# Mutations in an antibody Fv against DivK

The target was the putative polar-differentiation response regulator DivK from Cupriavidus necator.

Target sequence: MPRRRVLVVDDNADSADSMAELLGLLGHEARAAHGGQQALDLVAEFRPDCVLLDLEMPDMSGFEVLPVLRQACAPRAVQFLALTGRGTAEDQRRSELAGFHAHLTKPLAIEALSRALAAPAPYKER

Starting Fv, with each chain numbered sequentially: VH: EVQLVESGGGLVQPGGSLRLSCAASGFNLNWYAMHWVRQAPGKGLEWVAATQPVLKKTTYADSVKGRFTISADTSKNTAYLQMNSLRAEDTAVYYCARELEGFPDILEYWGQGTLVTVSS VL: DIQMTQSPSSLSASVGDRVTITCRASQSISNYLAWYQQKPGKAPKLLIYSASSLQSGVPSRFSGSRSGTDFTLTISSLQPEDFATYYCQQYESGVTFGQGTKVEIK

Predicted structure:
């Protein structure tokens, strides 16, 4: 399994920090950002190849954070994975159309996370 | 509730200047791209400019480059269009619009528009 | 630069008719196309994005489809409130609108 550089974006600090720690235990390099602004400040220094982005943040929509971070990382290709409590087929379709490479439903199983990280997608249409 | 209210339109002579405002409510302007789109009387829609405040990015249609400046004051939650060296062909209703969440360049919310008339 | 050509420029139809409006892109724009409705004196209203996805609150009689660089807006059974001008818009590279299609009562 290729090692990844994963930025975890979640305004819940305990959730973001715990996920980053778990990713480290799985052999990846991970950093936590506790909201969209902190993520934007970190992407130049950390240079992630993958962003795990919580869609349910109270101060700003995770859907809007995605295009902002993608543009900030351009032209470097970055995989975006949605993390959310919403799991209907319509929720998954909306995530796909917005440009997320995977839609991961809470509570997150380690196998689902590992599968998403093991198969980085080529460029996806938005 | 998302709302956009344009103001500042009026009658101006060719070569003159005018500043349009777009007061936003119901969202944080800093994180959303804001657009100006104009419509000459009896004609179609023409995109004019966009700004993404958090990225400090601005883009312009070729027809207005060098004459118009889009900006935002996030402390007032307001976007602006400064229009200089106005021409008769700039006569239009000017709309501000906010993009659909997660979909750059798709315009979900629109203001009511403000009329700019450039005439001698 | 991407140009969007709508057809027809206007049409007359009766309530209950099936109405089809087309929009052609000058080059590939994938599914990056939106449709808007505009009534006189009002701002445009988003109907469809990503070529075929219906915006929230838009009636199901509206649908969109794509074939290559040709895009179609269909109103399955025209209602009195649907008499308006319709615009397509590409967003693959910047923002470009079609010239509009006016749907008038017959």
């Amino acid at each position: 399994m290729p090692r990844r550089r994963v930025l975890v974006v979640d305004d819940n600090a305990d959730s973001a920090d715990s996920m980053a720690e778990l990713l480290g235990l799985l052999g990846h390099e991970a950093r936590a950002a506790h909201g969209g602004q902190q993520a934007l400040d970190l992407v130049a220094e950390f240079r992630p190849d993958c962003v795990l982005l919580d869609l349910e943040m109270p101060d700003m929509s995770g859907f809007e954070v995605l295009p902002v971070l993608r543009q900030a990382c351009a032209p470097r290709a970055v995989q975006f994975l949605a993390l959310t409590g919403r799991g209907t087929a319509e929720d998954q379709r909306r995530s796909e159309l917005a440009g997320f490479h995977a839609h991961l439903t809470k509570p997150l199983a380690i196998e689902a996370l590992s599968r998403a990280l093991a198969a980085p997608a080529p460029y996806k249409e938005r | 509730e998302v709302q956009l209210v344009e103001s500042g339109g009026g009658l101006v002579q060719p070569g003159g200047s005018l500043r349009l405002s777009c007061a936003a409510s119901g969202f944080n302007l800093n994180w959303y791209a804001m657009h100006w789109v104009r419509q000459a009387p009896g004609k179609g829609l023409e995109w004019v400019a966009a700004t993404q405040p958090v990225l400090k990015k601005t883009t312009y249609a070729d027809s207005v480059k060098g004459r118009f400046t889009i900006s935002a004051d996030t402390s007032k939650n307001t976007a602006y269009l400064q229009m200089n060296s106005l021409r008769a062909e700039d006569t239009a209703v000017y709309y501000c619009a906010r993009e659909l969440e997660g979909f750059p360049d798709i315009l979900e919310y629109w203001g009511q528009g403000t009329l700019v008339t450039v005439s001698s | 630069d991407i140009q969007m050509t709508q057809s027809p420029s206007s049409l007359s139809a009766s309530v209950g008719d099936r109405v089809t409006i087309t929009c052609r892109a000058s080059q590939s724009i994938s599914n990056y196309l939106a449709w808007y409705q505009q009534k006189p004196g009002k701002a445009p209203k988003l109907l469809i994005y990503s070529a075929s996805s219906l915006q929230s609150g838009v009636p199901s009689r509206f649908s969109g489809s794509r074939s290559g660089t040709d895009f179609t807006l269909t109103i399955s059974s025209l209602q009195p409130e649907d008499f308006a001008t319709y615009y397509c818009q590409q967003y693959e590279s910047g923002v470009t609108f079609g010239q509009g299609t006016k749907v008038e009562i017959k």

All structures and outcomes here came from computation, and no affinity was measured.

## Serine in place of VH Glu101

VH Glu101, in CDR-H3, hydrogen-bonded to target Ser61. Engineered into the starting design, serine was predicted to tighten binding greatly, and this variant became the template. The residue now made a backbone hydrogen bond to target Arg94, and VH Val54 reached target Leu40. Removing a negative charge near target Glu64 probably helped.

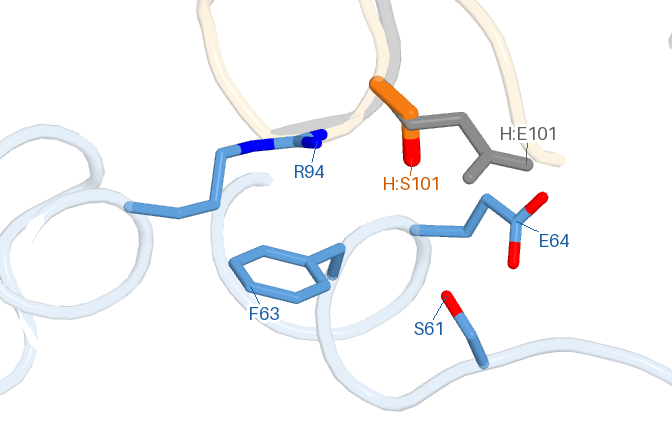
Serine in place of VH Glu101 near target Ser61, Glu64 and Arg94, with the old side chain gray, the new orange and the target blue. The close-ups each come from a single predicted structure, whose polar contacts are dashed; the text counts only contacts that most of the models share.

## Alanine in place of VL Ser53, aspartate in place of VL Glu92

VL Ser53 grazed target Leu97, and VL Glu92 grazed target Arg126. Under the double mutation, the modelled interaction was favoured, and both changes entered the template. Alanine lightly met target Arg93 and Leu97, while aspartate still only brushed Arg126. Such faint contacts did not explain the gain.

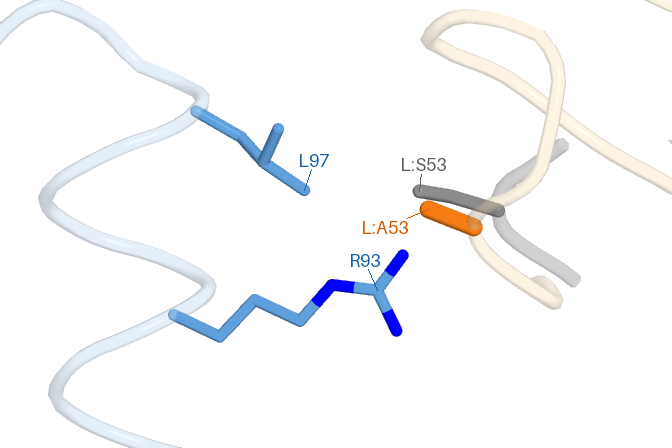
Alanine in place of VL Ser53, with target Arg93 and Leu97.

## Arginine in place of VH Tyr32

VH Tyr32 lay against target Glu64 and hydrogen-bonded to it. In simulations, the arginine variant was predicted to bind about as favourably as the template, which was retained. Arginine formed a salt bridge with Glu64, perhaps only repaying the cost of stripping water from the charges.

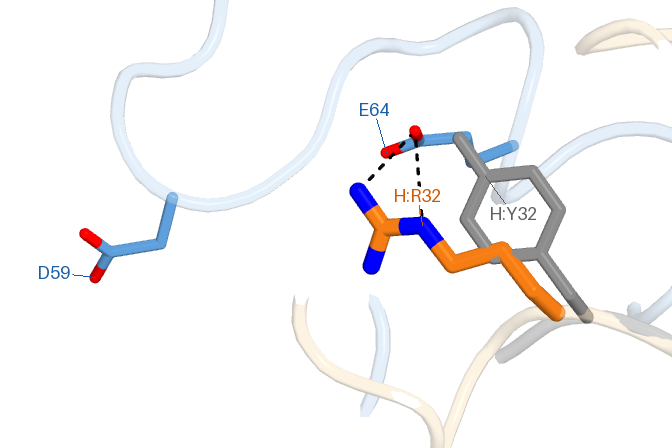
Arginine in place of VH Tyr32, with target Asp59 and Glu64.

## Tyrosine in place of both VH Phe103 and VL Asp92

VH Phe103 rested on target Arg94, Leu97 and Ala98, while VL Asp92 skimmed Arg126. With both tyrosines present, predicted engagement was far worse, and the pair was discarded. No reliable complex emerged. A hydroxyl may have suited the largely nonpolar patch under VH 103 poorly, but neither mutation was isolated.

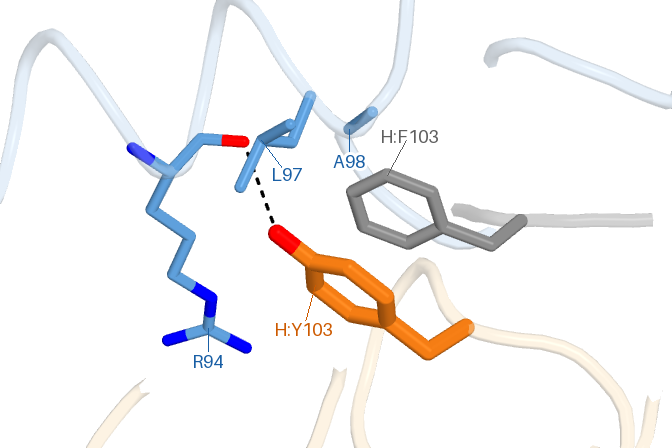
Tyrosine in place of VH Phe103, with target Arg94, Leu97 and Ala98.

## Glutamate in place of both VH Ser101 and VL Asp92

VH Ser101 made its backbone bond to target Arg94, and VL Asp92 lay marginally against Arg126. In terms of predicted binding, restoring both glutamates was a step backward, so the template stood. VH Glu101 returned to target Ser61, and VL Glu92 had no stable partner. VH Phe103 lost Arg94, and VH Glu99 sat close to target Glu64, again suggesting repulsion.

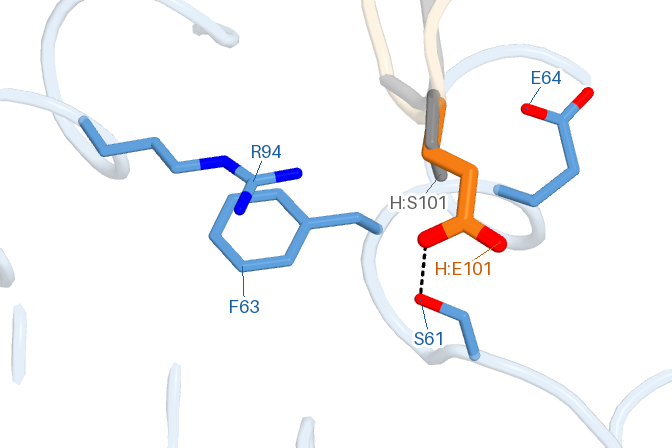
Glutamate in place of VH Ser101, with target Ser61, Phe63, Glu64 and Arg94.

## Tyrosine in place of VH Trp31, asparagine in place of VH Ser101

VH Trp31 covered target Gly36, Gln37, Met60, Val65 and Val68, while VH Ser101 bonded to Arg94. Introduced together, the mutations loosened predicted binding severely and were dropped. The complex could not be placed with confidence. Shrinking the broad indole ring was a plausible cause, though asparagine may have contributed.

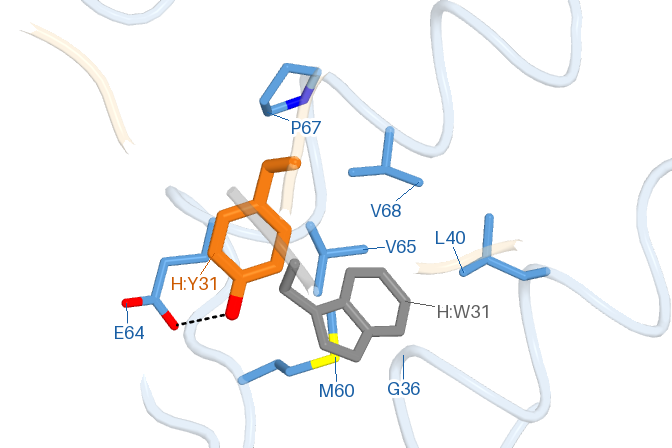
Tyrosine in place of VH Trp31, with target residues including Gly36, Met60, Val65 and Val68.

## Leucine in place of VH Tyr32, proline in place of VH Ser101

VH Tyr32 hydrogen-bonded to target Glu64, and VH Ser101 to Arg94. Under this pair, the computed interaction was favoured, giving a new template. Leucine lay against Glu64 without a hydrogen bond. Proline kept the backbone bond to Arg94 and added contact with target Phe63, possibly also stiffening the loop. VL Asp92 took over a salt bridge to target Arg126 from VH Asp105.

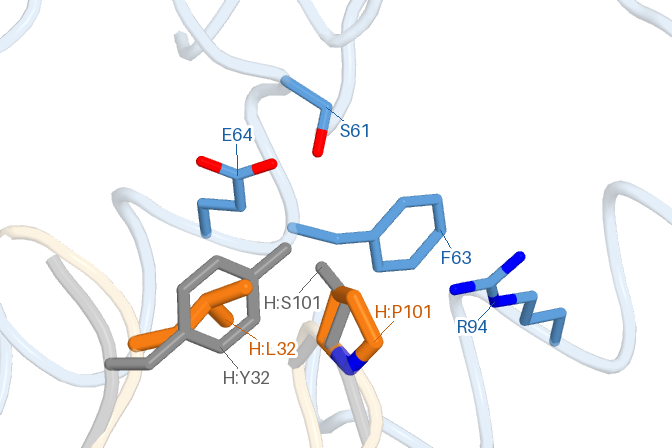
Proline in place of VH Ser101 and leucine in place of VH Tyr32, with target Phe63, Glu64 and Arg94.

## Glutamine in place of VH Leu55

VH Leu55, in CDR-H2, leaned on target Val68 and Gln71. In simulations, the glutamine variant was predicted to bind less favourably and was set aside. It retained only Val68, while VH Trp31 lost target Leu40 and the VL Asp92 salt bridge disappeared. A polar amide probably covered this helix surface less well.

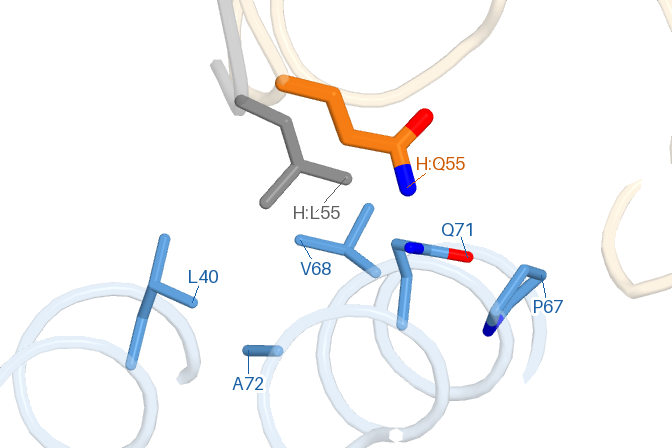
Glutamine in place of VH Leu55, with target Leu40, Val68 and Gln71.

## Serine in place of VH Gly102, tryptophan in place of VH Phe103

VH Gly102 shared a main-chain hydrogen bond with target Phe63, and VH Phe103 covered Arg94, Leu97 and Ala98. With both replaced, modelled engagement was far worse, and the template stood. No dependable binding geometry was found. Either enlargement could have crowded the loop.

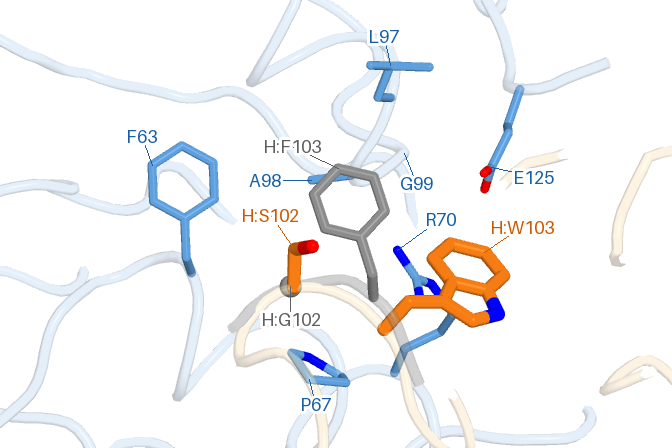
Serine in place of VH Gly102 and tryptophan in place of VH Phe103, with target Phe63, Leu97 and Ala98.

## Tyrosine in place of both VH Leu32 and VL Asp92

VH Leu32 touched target Glu64, and VL Asp92 paired with Arg126. For predicted binding, the tyrosines were a setback and were not kept. VH Tyr32 regained its hydrogen bond, but VL Tyr92 only grazed Arg126, which paired with VH Asp105 instead. Losing the VL charge may have mattered, although the two effects were inseparable.

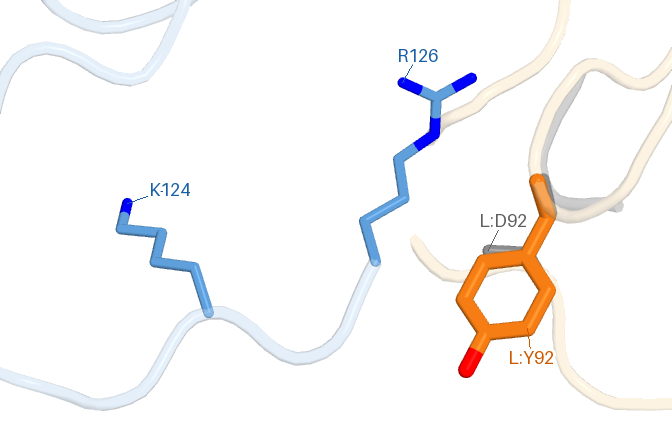
Tyrosine in place of VL Asp92, with target Lys124 and Arg126.

## Serine in place of VH Gly102, alanine in place of VH Phe103

VH Gly102 bonded to the backbone of target Phe63, beside VH Phe103 on the Leu97 patch. Engineered into the template, the pair weakened predicted binding drastically and was rejected. The model gave no trustworthy arrangement. Alanine removed a large nonpolar surface, but serine, shared with the tryptophan variant, could have explained both results.

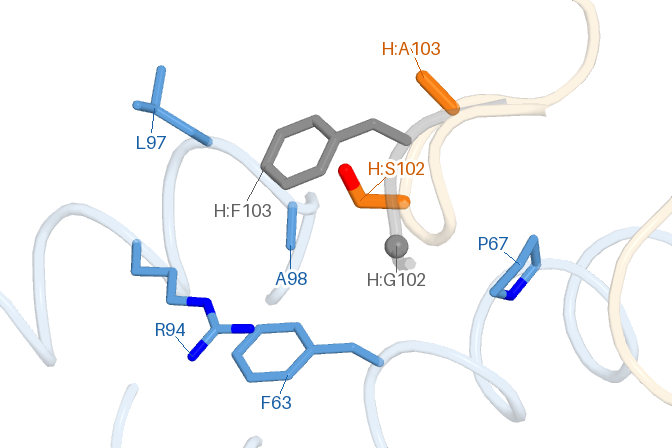
Serine in place of VH Gly102 and alanine in place of VH Phe103, with target Phe63, Arg94, Leu97 and Ala98.

## Tyrosine in place of VH Trp31

VH Trp31 spanned target Gly36, Gln37, Leu40, Met60, Val65 and Val68. Under this single mutation, the predicted interaction was disfavoured, so tryptophan stayed. Tyrosine met target Glu64 and hydrogen-bonded to the Gln37 backbone, but lost Leu40 and Val65. The VL Asp92 salt bridge also vanished. Hydrophobic coverage apparently outweighed a new hydrogen bond.

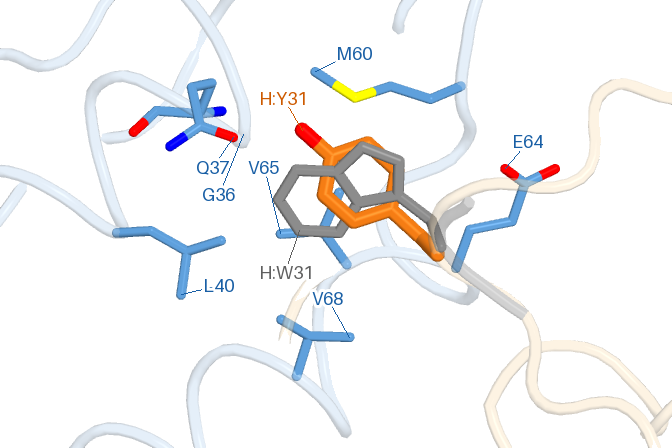
Tyrosine in place of VH Trp31, with target Gln37, Leu40, Met60, Val65 and Val68.

## Alanine in place of VH Gly102, serine in place of VL Asp92

VH Gly102 bonded to target Phe63, and VL Asp92 to Arg126. In simulations, this variant was predicted to bind less favourably and was not adopted. Alanine kept the backbone bond and pressed against Phe63, but VH Pro101 and Phe103 both lost target Arg94. Serine found no lasting contact. The methyl group may have displaced the loop, though the lost charge could also have counted.

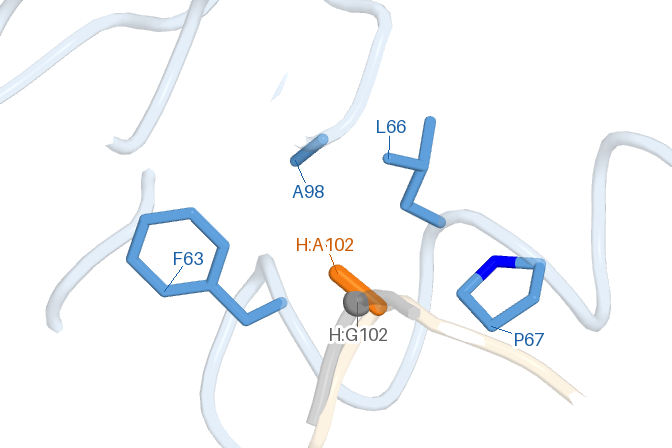
Alanine in place of VH Gly102, with target Phe63, Leu66, Pro67 and Ala98.

## Proline in place of VH Glu99, asparagine in place of VH Pro101

VH Glu99 had no persistent target contact, whereas VH Pro101 met target Phe63 and Arg94. With both mutations present, computed engagement was worse, and the template stood. The new proline remained unengaged. Asparagine kept the Arg94 bond but lost Phe63, and the VL Asp92 salt bridge broke. Reduced nonpolar contact or an altered loop shape may have been responsible.

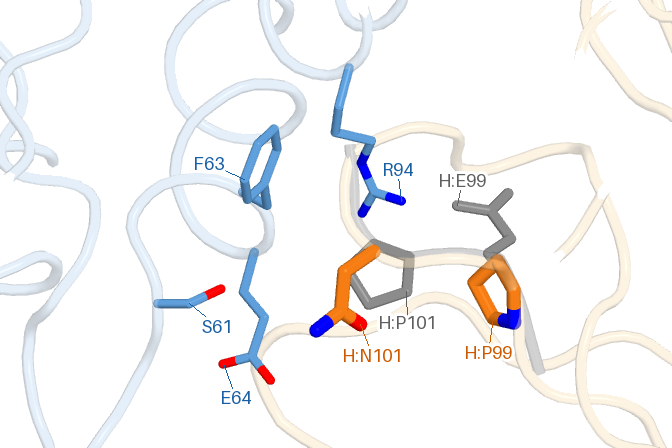
Proline in place of VH Glu99 and asparagine in place of VH Pro101, with target Phe63, Glu64 and Arg94.

## Aspartate in place of VH Leu55, valine in place of VL Tyr49

VH Leu55 rested on target Val68 and Gln71, and the framework residue VL Tyr49 brushed Leu97. In terms of predicted binding, the pair was a large step backward and was discarded. Neither new residue held a contact. VH Trp31 lost target Leu40, VL Ser50 lost Leu97, and VL Asp92 lost Arg126. A charge beside Val68 was probably costly, although valine's share remained unknown.

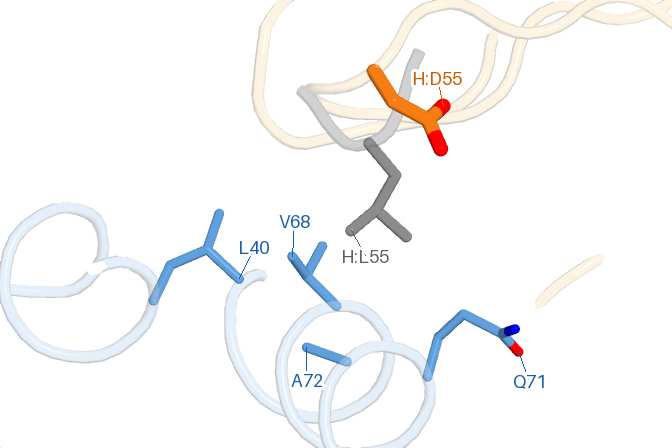
Aspartate in place of VH Leu55, with target Leu40, Val68 and Gln71.

## What the target favoured

The best design carried VH Leu32 and Pro101 with VL Ala53 and Asp92. Its interface was confidently modelled, and its predicted binding far exceeded that of the start.

Final Fv: VH: EVQLVESGGGLVQPGGSLRLSCAASGFNLNWLAMHWVRQAPGKGLEWVAATQPVLKKTTYADSVKGRFTISADTSKNTAYLQMNSLRAEDTAVYYCARELPGFPDILEYWGQGTLVTVSS VL: DIQMTQSPSSLSASVGDRVTITCRASQSISNYLAWYQQKPGKAPKLLIYSASALQSGVPSRFSGSRSGTDFTLTISSLQPEDFATYYCQQYDSGVTFGQGTKVEIK

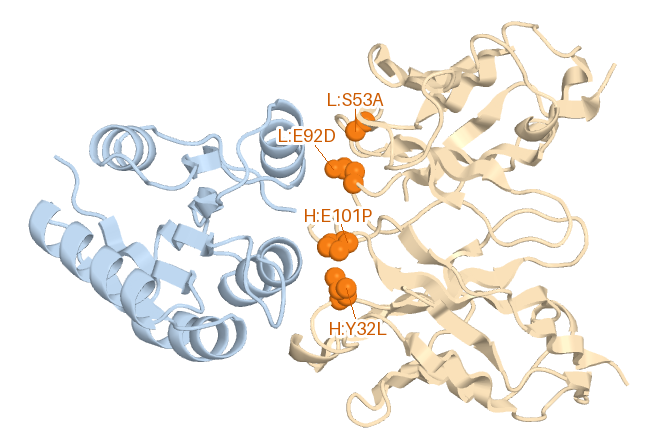
The final complex, with the target pale blue, the binder pale orange and the mutated side chains as orange spheres.

The predictions favoured nonpolar coverage of the target's helices: tryptophan at VH 31 over Leu40, Met60 and Val65, and leucine at VH 55 against Val68 and Gln71. In CDR-H3, they favoured an uncharged residue at VH 101, with proline in the best design, followed by glycine against target Phe63 and phenylalanine over Leu97 and Ala98. The last two preferences rested only on paired mutations. Aspartate at VL 92 suited target Arg126, although that salt bridge was easily lost, while VH 32 needed no polar bond to Glu64.

The predictions argued against glutamate at VH 101, a smaller ring at VH 31, polar residues at VH 55, and side chains at VH 102.